Q: What surface does this minibinder cover on its target, the divalent-cation tolerance protein CutA from Burkholderiales? These are the starting sequences.

Target: MDDDVLLVMTNVPNLTVAKTVSRYLVGQGMAACVNIQPGVKSYYRWEGVIRQANETTLLVKTTRERYADVEAAIKALSPYDLPEIVALPVEQGLPAYLEWVRAETRAVTVIQTKK

Binder: QTLAEFLAGYTNEQKADALLSIIVNYDLERGKKPVVPSDEEFDSYFASEEGIDELVKRFIGKDGSLTEEEKEKVEKILQ

A: It covers a mostly helical patch, running from the target's Lys19 through Arg23 and Tyr24 to Gln28, with Lys75 to Ser78 alongside. The structures and outcomes here are all computed rather than measured, so they may be mistaken. Each step swaps binder residues in the parent sequence, the best design up to that point, and is judged against it.

Q: What does Leu20Val do in the binder's second helix?

A: It is computed to be favorable. Leucine rests against the target's Arg23 and Tyr24, while valine here touches only Arg23, and the binder's Asn25 gains a hydrogen bond to the target's Gln28. The shorter side chain may let the helix settle more comfortably. Val20 enters the parent sequence.

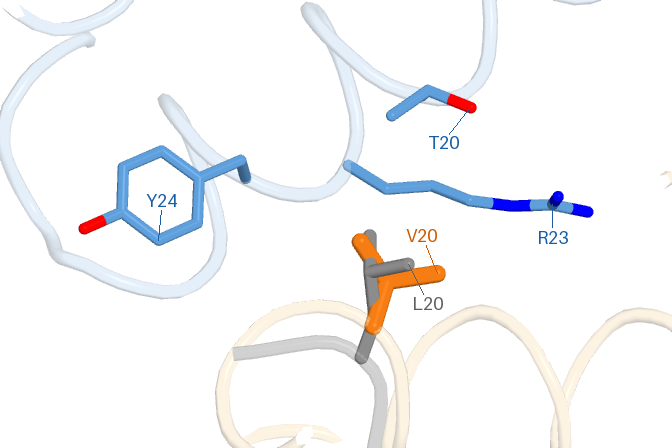
Leu20Val near the target's Thr20, Arg23 and Tyr24, with the old side chain gray, the new one orange and target residues blue. The close-ups each come from a single predicted structure, whose polar contacts are dashed; the text goes by what most predictions agree on, which may be fewer bonds.

Q: How about Lys33Glu with Val36Phe, both in a loop?

A: The predicted effect is strongly negative. In the parent, Lys33 hydrogen-bonds to the target backbone at Ala76 and Ser78, and Val36 lies against the target's Thr20. The variant cannot be placed reliably. Glutamate cannot donate those bonds and phenylalanine may be too bulky, but either could be responsible.

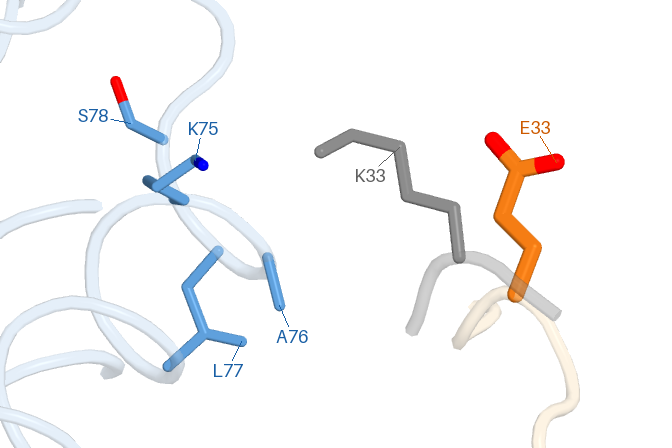
Lys33Glu, overlaid on the parent's pose, near the target's Lys75 to Ser78.

Q: And Asp39Trp, in the third helix?

A: That is expected to hurt badly. Aspartate forms salt bridges with the target's Lys19 and Arg23, and with tryptophan no dependable binding arrangement emerges. A large, neutral ring is probably a poor partner for two positive charges.

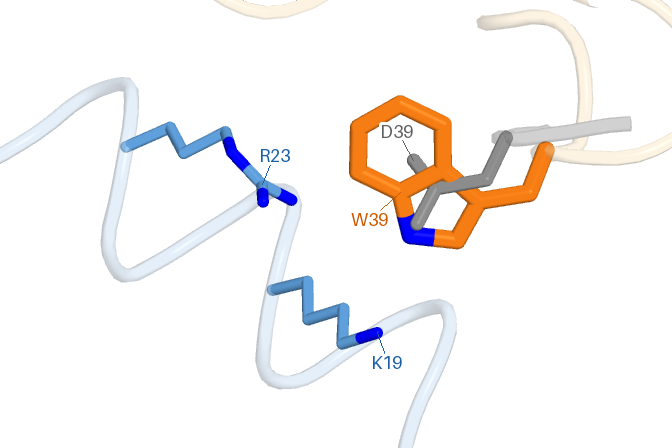
Asp39Trp beside the target's Lys19 and Arg23.

Q: What about Asp39Glu?

A: This swap is predicted to strengthen binding. Glutamate keeps the salt bridge to the target's Arg23 and lies along Lys19 in place of bridging to it, while the binder's Glu13 gains its own salt bridge to Arg23. The same charge on a longer arm may let the acids fit better around the arginine. Glu39 is carried forward.

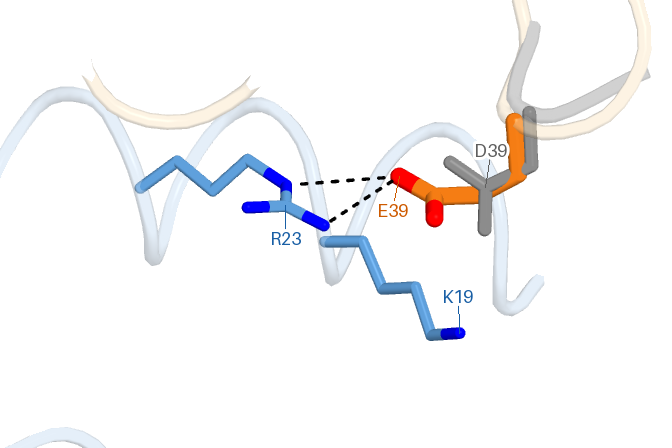
Asp39Glu beside the target's Lys19 and Arg23.

Q: Suppose Glu13Gln, in the second helix, comes with Glu39Gln?

A: Together they are computed to be highly unfavorable. Both glutamates form salt bridges with the target's Arg23, and both glutamines offer it only hydrogen bonds. Since the shapes hardly change, lost charge is the likely cause, though each swap's share is unknown.

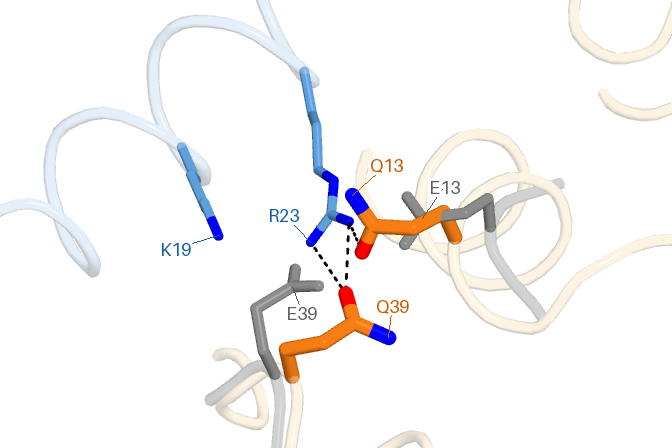
Glu13Gln and Glu39Gln near the target's Lys19 and Arg23.

Q: What happens with Ser38Lys, in the loop?

A: Binding is predicted to weaken sharply. Serine just grazes the target's Thr16, lysine finds no lasting partner, and the binder's Pro34 loses contact with the target's Ala76. Such small changes explain little, although added positive charge near the target's Lys19 and Arg23 may be unwelcome.

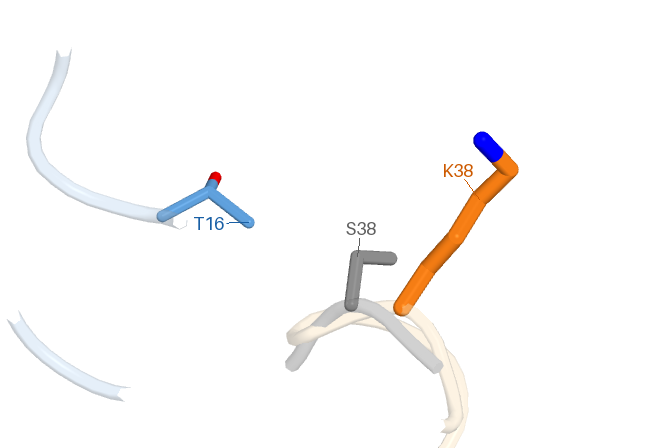
Ser38Lys near the target's Thr16.

Q: And Pro34Gly, in the same loop?

A: The predicted effect is negative, and large. Proline nestles against the target's Ala76 and Leu77, whereas the glycine variant has no trustworthy placement. Glycine removes the nonpolar ring and probably loosens the loop too.

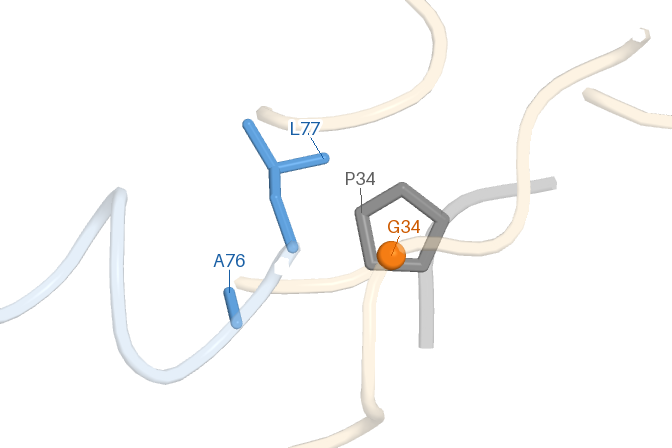
Pro34Gly near the target's Ala76 and Leu77.

Q: How does Val20Ile fare?

A: It is expected to hurt considerably. In the current parent, valine touches the target's Arg23 and Tyr24. Isoleucine touches the target's Thr20 and Arg23 instead, and the binder's Glu13 loses its salt bridge to Arg23. As leucine also trails valine, there may be little room for extra carbon here.

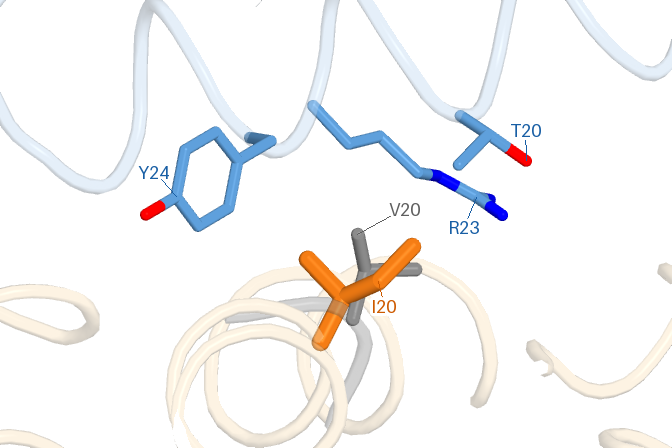
Val20Ile among the target's Thr20, Arg23 and Tyr24.

Q: And Val20Pro?

A: This is computed to be very unfavorable. Valine's contacts with the target's Arg23 and Tyr24 give way to an uncertain placement of the whole binder. Proline is compact but lacks the backbone hydrogen a helix needs, so it probably distorts the main binding helix.

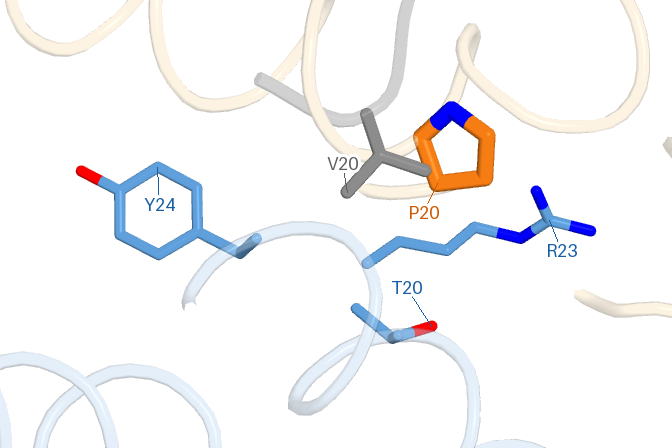
Val20Pro, overlaid on the parent's pose, near the target's Thr20, Arg23 and Tyr24.

Q: What comes of Asn25Asp, in the second helix, with Lys62Arg, in a loop?

A: The predicted effect is positive. Aspartate keeps asparagine's hydrogen bonds to the target's Tyr24 and Gln28, though it no longer leans on the tyrosine. Neither residue at binder position 62 has a stable contact with the target. A charged acceptor may make better hydrogen bonds, but neither swap can be credited alone. Both join the parent sequence.

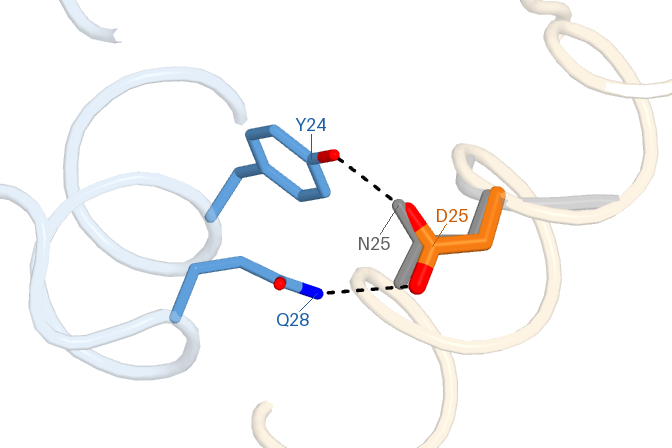
Asn25Asp beside the target's Tyr24 and Gln28.

Q: What does Ser21Asn do in that helix?

A: It is predicted to leave binding about the same. Like serine, asparagine hydrogen-bonds to the target's Gln28, and it also bonds to the backbone of Arg23 and touches Tyr24 and Gly27. Meanwhile the binder's Val20 loses contact with Tyr24, which may offset those additions. The parent keeps Ser21.

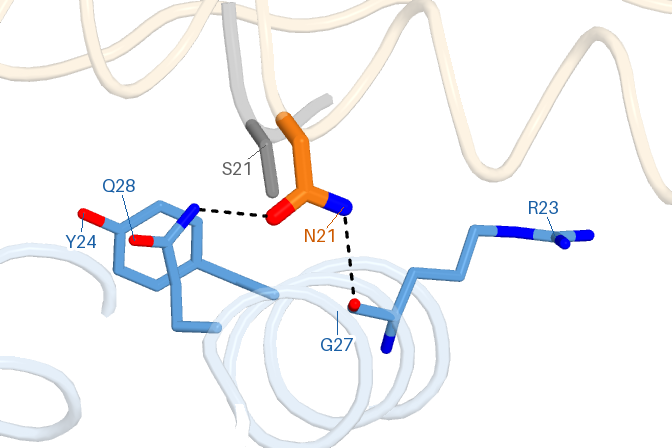
Ser21Asn among the target's Arg23, Tyr24, Gly27 and Gln28.

Q: What about Pro34Glu?

A: That is expected to hurt a great deal. Proline sits against the target's Leu77, and with glutamate the binder has no convincing position. A flexible, charged side chain seems ill suited to this nonpolar spot.

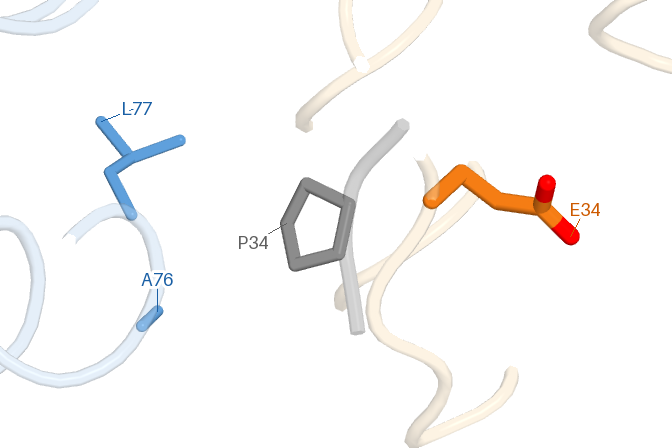
Pro34Glu, overlaid on the parent's pose, near the target's Ala76 and Leu77.

Q: And Phe6Leu with Ile22Val, in the first and second helices?

A: The pair is computed to be unfavorable. Neither position consistently touches the target, before or after. Elsewhere, the binder's Asp25 gains contact with the target's Tyr24, but Glu13 loses its backbone hydrogen bond to the target's Arg23, Ala16 slips off that arginine, and Glu39 no longer lies along the target's Lys19. Smaller side chains may alter the binder's internal packing and so shift its binding face.

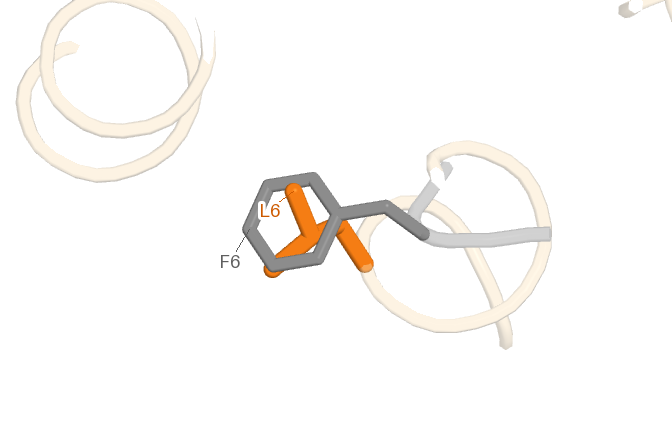
Phe6Leu, with no target residue close enough to be drawn.

Q: How about Pro34Phe with Lys76Leu, in the fifth helix?

A: These are predicted to weaken binding greatly. Phenylalanine keeps proline's contact with the target's Leu77, reaches Thr20 and makes a backbone-to-backbone hydrogen bond with Ala76. The binder's Leu76 loses lysine's faint contact with the target's Val108.

The binder's Leu28 also meets the target's Ala72, but Val20 trades the target's Arg23 and Tyr24 for Thr20, and Glu13 loses its backbone bond to Arg23. The new contacts seem to come at the expense of central ones, though the two swaps cannot be separated.

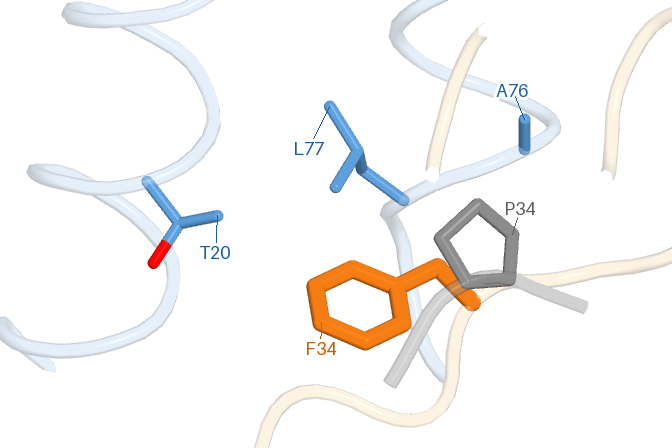
Pro34Phe near the target's Thr20, Ala76 and Leu77.

Q: What does Ile77Ser do, also in the fifth helix?

A: Its predicted effect is heavily negative. The binder's isoleucine covers the target's Gly27, serine makes no lasting contact, and the binder's Glu13 loses its backbone bond to the target's Arg23. Glycine leaves an open surface that a large nonpolar side chain can probably fill better than a small polar one.

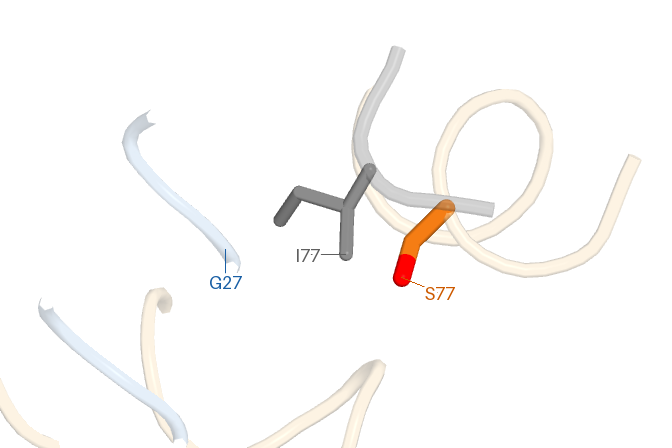
Ile77Ser near the target's Gly27.

Q: And Glu13Tyr?

A: It is expected to hurt severely. Tyrosine retains the backbone hydrogen bond to the target's Arg23 but cannot form glutamate's salt bridge, and the binder's Ala16 loses contact with that arginine. This suggests that charge matters at position 13, although the ring's bulk may contribute.

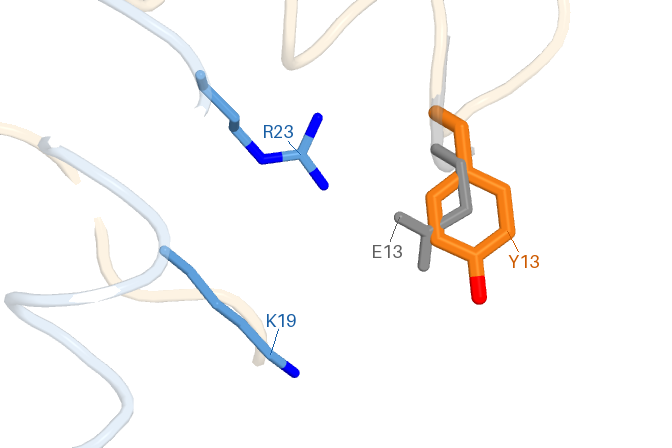
Glu13Tyr near the target's Lys19 and Arg23.

Q: What about Glu13Asp with Asp17Asn, one helical turn apart?

A: The pair is computed to be roughly neutral. Asp13 keeps both the salt bridge and the backbone bond to the target's Arg23, while position 17 exchanges its salt bridge to that residue for a hydrogen bond. With acids still at binder positions 13 and 39, the charge at 17 may be dispensable. The parent sequence stays as it is.

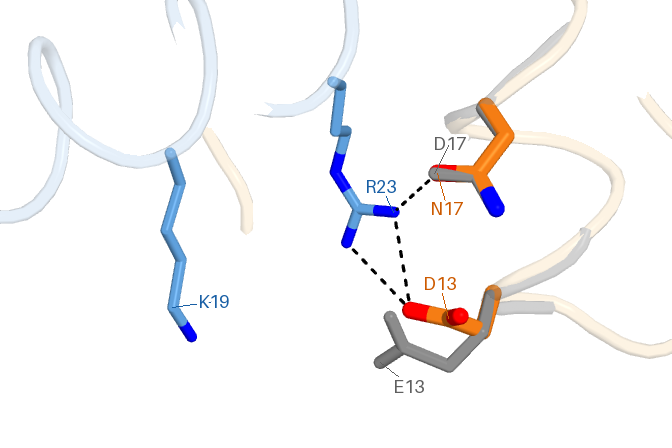
Glu13Asp and Asp17Asn near the target's Lys19 and Arg23.

Q: Which design is best overall?

A: It carries Leu20Val, Asn25Asp, Asp39Glu and Lys62Arg. It is predicted to bind far better than the starting design, and its interface is modelled with confidence.

Final binder: QTLAEFLAGYTNEQKADALVSIIVDYDLERGKKPVVPSEEEFDSYFASEEGIDELVKRFIGRDGSLTEEEKEKVEKILQ

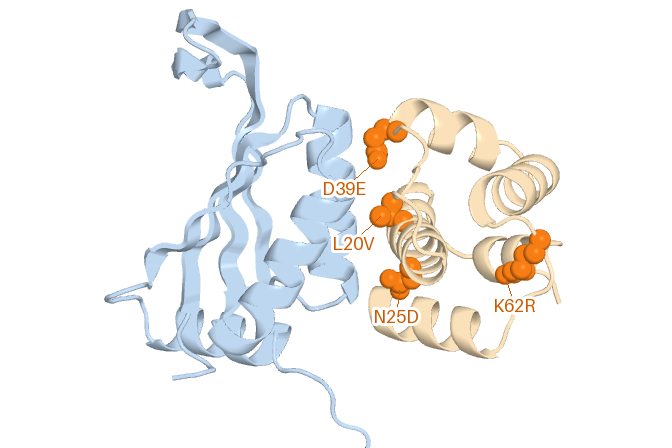
The whole final complex, with the target pale blue, the binder pale orange and side chains that differ from the start as orange spheres.

Q: So what does this target want from a binder?

A: The predictions favor acids around the target's Arg23: glutamate or aspartate at binder position 13, and glutamate at 39, which also bridges to the target's Lys19 in the final model. Position 17 appears to tolerate a neutral amide, at least alongside Asp13.

They also favor closely fitted nonpolar residues: the binder's Val20 against the target's Arg23 and Tyr24, Pro34 against the target's Leu77, and Ile77 over the target's Gly27. The binder's Val24 and Val36 add nonpolar contacts, though neither is tested alone. Hydrogen bonds complete the interface, from serine or asparagine at 21 to the target's Gln28, from Asp25 to the target's Tyr24 and Gln28, and from Lys33 to the target backbone.

The predictions argue against removing the charges at binder positions 13 and 39, extra bulk or proline at 20, replacing Pro34, lysine at 38, serine at 77, and shrinking Phe6 and Ile22 together. Extra contacts bring no predicted gain in the variants where the central helix loses some of its hold on the target's Arg23 or Tyr24.